The binder, a nanobody (VHH), covered a surface of helices, strands and loops on an Rpn family recombination-promoting nuclease/putative transposase from Bacillota, possibly a single domain of that protein. All structures and binding effects described here were computed, and however plausible, none was measured.

Target sequence: MKIQNPHDKFFKETFGNVEVTKDFLNNYLPQNIMNVIDMNTLEPQKDSFINEELQEGFSDMLFKVNINKKEGYIYFVFEHKSYTSIDIAFQLLKYMIEIWESKIKKEKTDKLPMIIPLVIYHGKGS

Starting binder: QVQLQESGGGLVQAGGSLRLSCAASGSTSSIFATDWDRQAPGKQRELVATIFSNGVIIYADSVKGRFTISRDNAKNTVYLQMNSLKPEDTAVYYCNAKTFDRGLNLYDYWGQGTQVTVSS

Modelled complex:
């Protein structure tokens, strides 16, 4: 798909840059969460879980990161269209399950890594 | 609330240079990123360059090596130095400020645009 949405391009260029993502997390996550995250381990993943029906309204990006000295994830979801915000909690749960299913299948583990979901909403400027 | 004012556009011969300015006022401490976008007649608006509050800079491939984005925090002004201009750089150039609030809402604020015309 051609890049037709400047908001999607901004999201991917912003959070695709690890240093910008680290700065964002340092400024916006609560300190008690930041205390257990090892930012030096932050690594972008290629996985995307937004299905084709939702791609006009959402972008996502997955990062692997050590949380409390164990492998975990931060999952960004950017909602481009404000009228779709009603569905976001359900979509987040669905995507977290998919991440966990992928992990269990690949590594034959019964342990679920921690996933921190972050939702960024596009509001309208004045 | 952020207000933006672009300036510095004009007519220039190919190979020449222009410097665009984007002066910000209002709640400027909340600005996370400032972009320069451009829109040529009949084309979609495209990103030219971004400067983030932490100093990271990103350029579109079409302008790398020719354009330089910079910021003067004392004046709340972001600049776009455009060198080696080509006729295909002709467009209206827009400044855009992106802010985040505490709830992770992203807001866009746009300037009015400034015309850049590059003659051969």

Residues were numbered sequentially along each chain, without an antibody numbering scheme. Each variant was made from the best design so far, called the reference, and compared with it. All edits were in the binder.

According to the model, N54Y+V56F likely weakened binding greatly. In CDR2, N54 had rested against target D23 and V56 against target V20, but the variant could not be placed reliably. Two aromatic rings may have crowded this helix, although neither edit was tested alone.

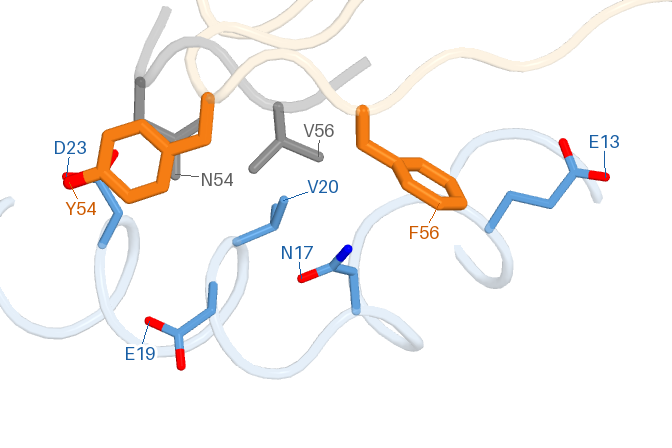
N54Y+V56F near target E13, N17, E19, V20 and D23, with old side chains gray, new ones orange and target residues blue. Each close-up shows one of several predicted models, with close polar atoms joined by dashes; the description keeps to bonds found in a majority of the models.

With F52Y in CDR2, the predicted result was improved binding. F52 had contacted target F10, T14 and V20. Tyrosine kept the last two and hydrogen-bonded to T14, which probably outweighed the loss of contact between binder I58 and target E13. This variant became the reference.

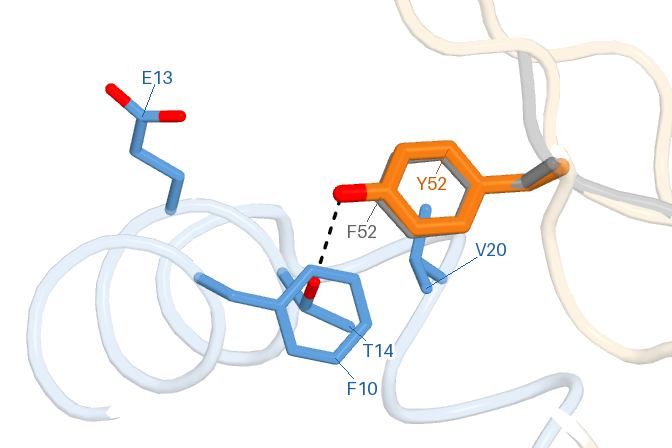
F52Y with target F10, E13, T14 and V20.

Between L104V and the reference, predicted binding strongly favored the reference. In CDR3, L104 had nestled against target F24, Y28, L118 and I120, with a backbone hydrogen bond to Y121. Valine only grazed target V119, I120 and Y121, suggesting that it was too short to reach the hydrophobic patch and anchor the backbone.

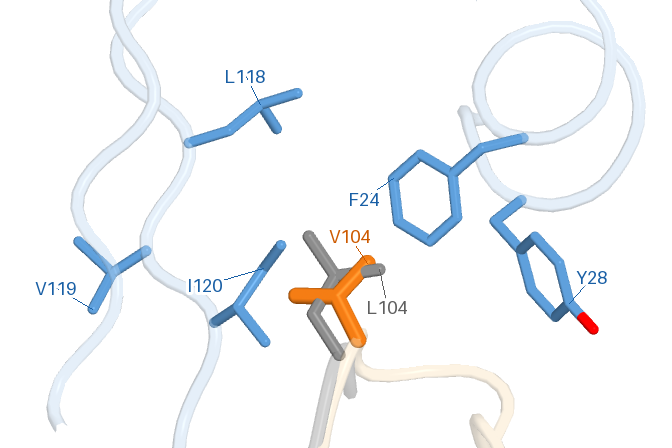
L104V with target F24, Y28, L118, V119 and I120.

The model indicated that Y52F+N105R likely diminished binding. Reverting position 52 removed the hydrogen bond to target T14, while R105 in CDR3 leaned on target Y121, which asparagine had hardly reached. Binder R102 also lost its hydrogen bond to the target N27 backbone, and binder L104 its contact with target I120. The reversion plausibly contributed, but the role of R105 was unresolved.

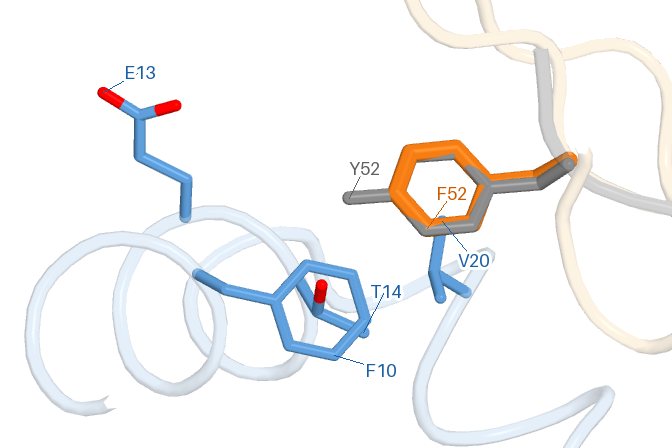
Y52F with target F10, E13, T14 and V20.

On taking F100L, the binder was predicted to bind more weakly. F100 in CDR3 had lain against target F24, Y28 and I120. Leucine gained a backbone hydrogen bond to Y28 but lost I120, and binder F32 and L104 lost contact with target F24 and L118, respectively. The smaller side chain apparently underfilled the patch.

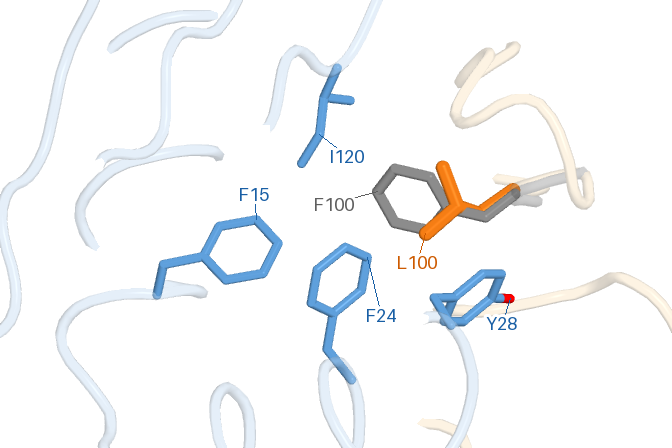
F100L with target F15, F24, Y28 and I120.

V56I and the reference were about tied in predicted binding. Isoleucine kept the contact with target V20 and added E19, but binder N54 and R102 lost hydrogen bonds to the backbone of target E19 and N27, respectively. The extra carbon seemed to fit without net benefit, and V56 was retained.

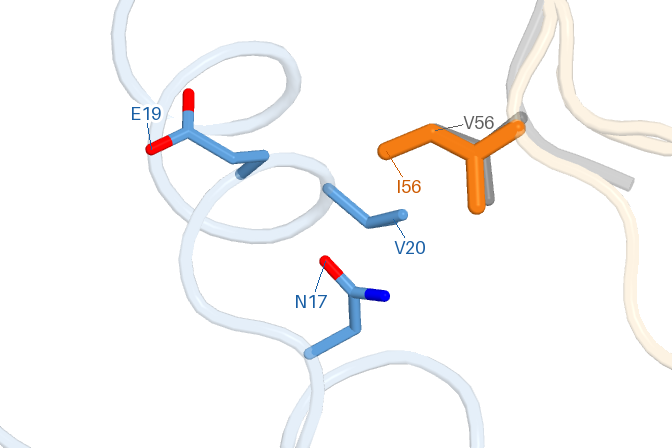
V56I with target N17, E19 and V20.

By the model's account, L106V likely reduced binding. L106 in CDR3 had contacted target F10, F78 and H122, whereas valine touched F11, I120 and H122. Backbone hydrogen bonds to target Y121 and G123 survived, so the cost probably lay in losing the two phenylalanines that leucine had reached.

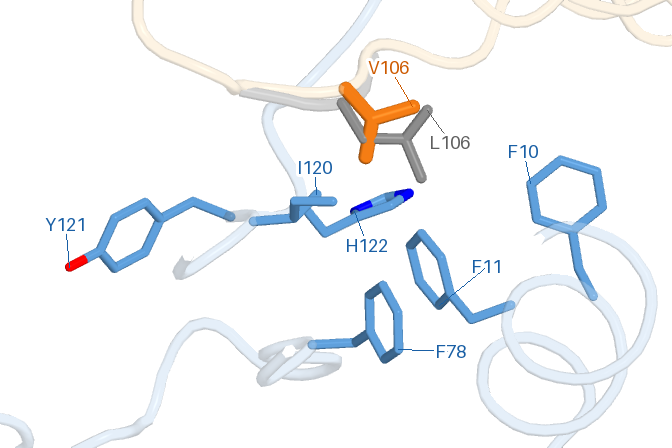
L106V with target F10, F11, F78, I120, Y121 and H122.

Introducing S53A left predicted binding essentially unchanged. This CDR2 serine had only brushed target D23, and alanine made no persistent contact, so the hydroxyl seemed to contribute little. The edit was not kept.

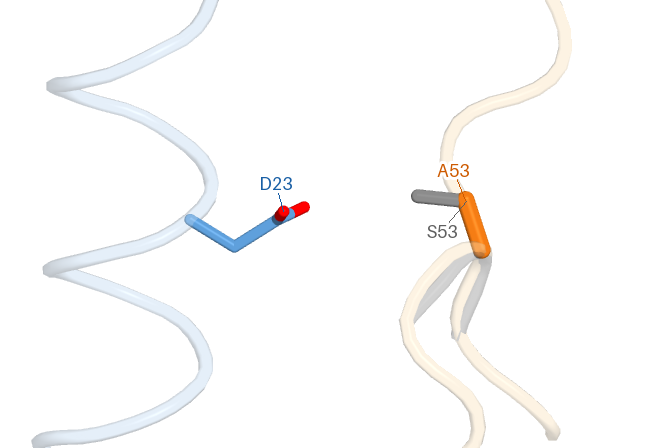
S53A with target D23.

Set against L106T, the reference had a large predicted advantage. Leucine had supplied both hydrophobic contacts and backbone pairing, whereas the threonine variant gave no dependable complex. Threonine resembles valine in shape, so its hydroxyl may have added a polar penalty to the shorter reach beside target F10 and F78.

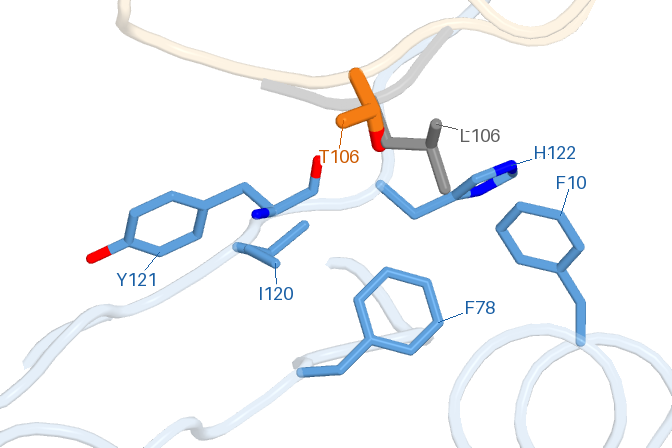
L106T, laid onto the earlier design's pose, with target F10, F78, I120, Y121 and H122.

The calculations suggested that R102K had little effect on binding. Lysine at this CDR3 position gave up arginine's hydrogen bond to the target N27 backbone and scarcely met that residue, while binder Q1 gained a hydrogen bond to target S126. The original bond appeared dispensable or replaceable, and R102 was retained.

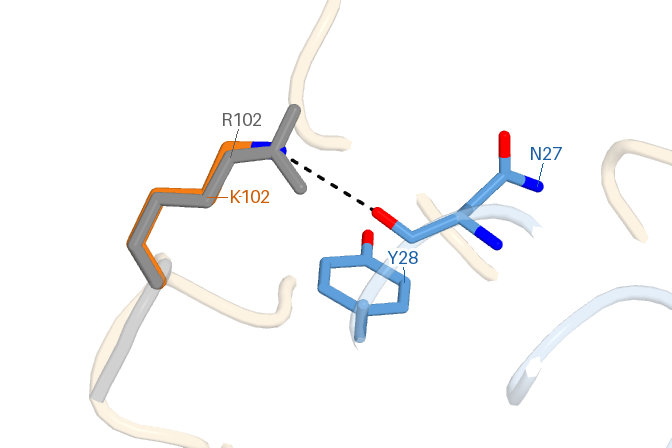
R102K with target N27 and Y28.

With F100W, the expected result was a large loss of binding. Tryptophan kept target F24, Y28 and I120 and added F15, but binder L104 lost I120 and binder R102 lost its bond to target N27. The larger ring may have displaced the neighboring loop despite touching more of the target itself.

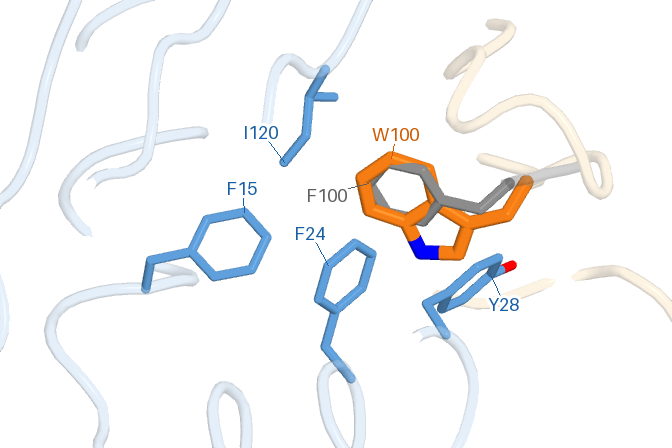
F100W with target F15, F24, Y28 and I120.

F100M+Y109D came out about level with the reference in predicted binding. Methionine preserved the contacts with target F24, Y28 and I120, suggesting that a flexible hydrophobic chain could stand in for the ring. In CDR3, D109 lost the contacts tyrosine had made with target G125 and S126. The edits were not separated, and neither was kept.

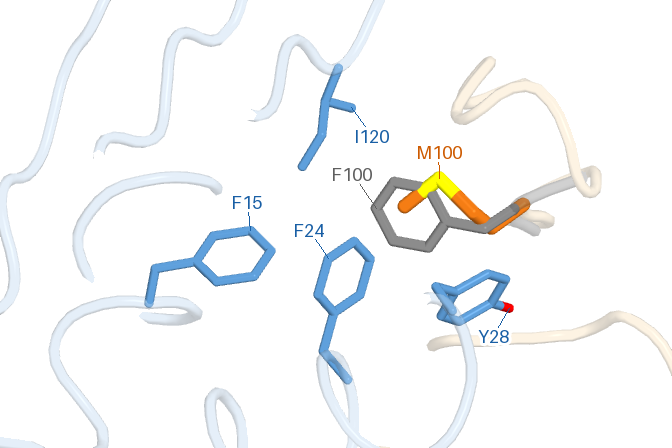
F100M with target F15, F24, Y28 and I120.

As modelled, Y52F+D108E likely made little difference to binding. F52 again lacked the hydrogen bond to target T14. In CDR3, E108 kept aspartate's hydrogen bond to target H122 but lost the backbone bonds to G125 and S126. Glutamate may have offset the reversion, but the contacts did not explain the tie. The reference stood.

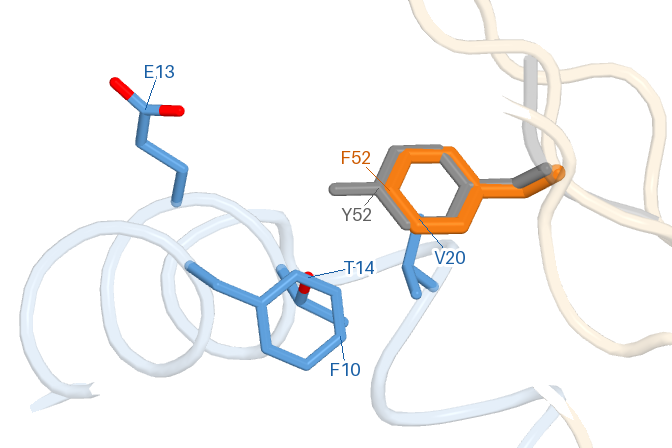
Y52F with target F10, E13, T14 and V20.

Adopting K98W gave a predicted gain in binding. This CDR3 lysine had touched target F10, and tryptophan spanned both F10 and H7, probably offering these rings a better partner than a charged chain. Binder F100 gained target F15, binder L106 lost target H122, and binder D108 moved its hydrogen bond from H122 to H7. The variant became the reference.

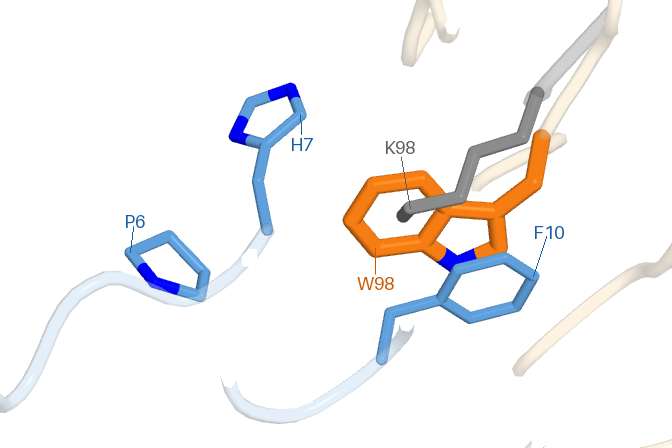
K98W with target P6, H7 and F10.

Between S53R+D108Y and the reference, the predicted advantage went to the variant. R53 formed a salt bridge with target D23, which serine had scarcely reached. Y108 exchanged the hydrogen bond to target H7 for packing against both P6 and H7, while binder F32 lost target T14. Either charge pairing or aromatic coverage could have helped, and both edits entered the reference.

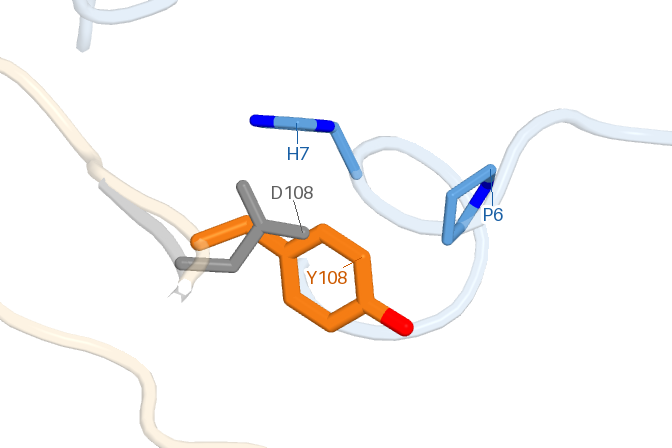
D108Y with target P6 and H7.

The model implied that R53Q left binding about the same. Glutamine replaced the salt bridge to target D23 with a hydrogen bond, suggesting that a positive charge was not required here. R53 was retained.

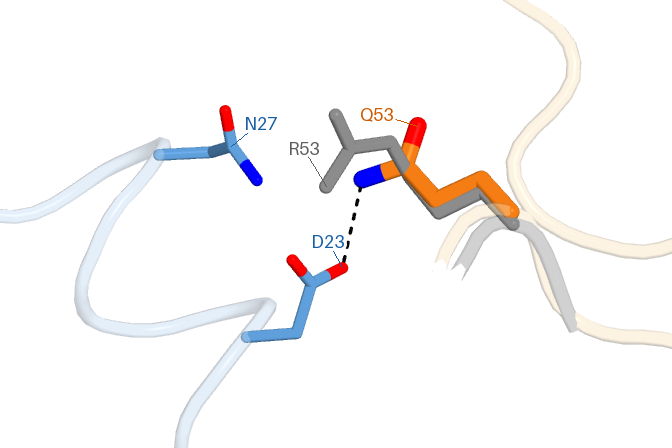
R53Q with target D23 and N27.

Given Y52Q, the binder was predicted to suffer a large loss of binding. In the reference, Y52 had contacted target F10, T14 and V20 and hydrogen-bonded to T14, but the variant found no reliable placement. Glutamine can also form hydrogen bonds, so the missing aromatic ring was the likelier cause.

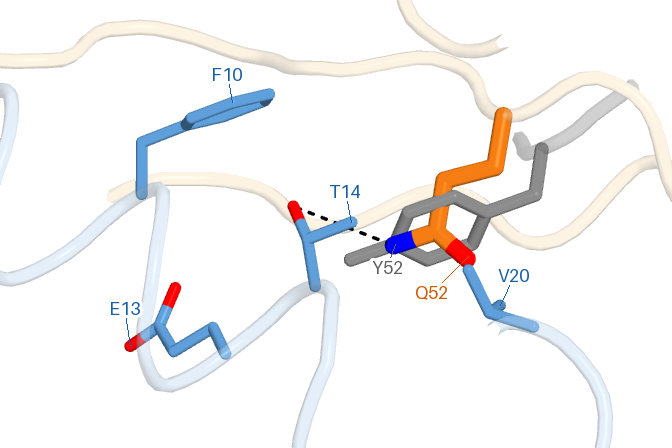
Y52Q with target F10, E13, T14 and V20.

The best design overall carried F52Y+S53R+K98W+D108Y. It was predicted to bind far better than the starting design, and its interface was modelled with confidence.

Final binder: QVQLQESGGGLVQAGGSLRLSCAASGSTSSIFATDWDRQAPGKQRELVATIYRNGVIIYADSVKGRFTISRDNAKNTVYLQMNSLKPEDTAVYYCNAWTFDRGLNLYYYWGQGTQVTVSS

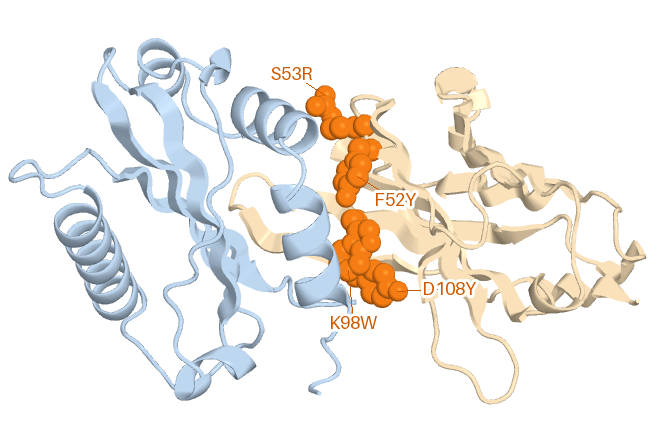
The whole final complex, with the target pale blue, the binder pale orange and side chains that differ from the start as orange spheres.

Overall, the predictions favored a well-fitted hydrophobic CDR3. Phenylalanine at binder position 100 suited the patch around target F24, Y28 and I120, with methionine a possible substitute. Leucines at binder 104 and 106 filled the adjoining space while pairing their backbones with target Y121 and, for 106, G123. Target P6, H7 and F10 favored aromatic cover from tryptophan at binder 98, and possibly tyrosine at 108, which was tested only alongside another edit. In CDR2, the predictions favored an aromatic ring at 52, preferably tyrosine for its bond to target T14. They accepted valine or isoleucine at 56 beside target V20, and arginine or glutamine at 53 facing target D23. They disfavored leucine or tryptophan at 100, shorter branched side chains at 104 or 106 (especially polar threonine at 106), glutamine at 52, and paired aromatic rings at 54 and 56.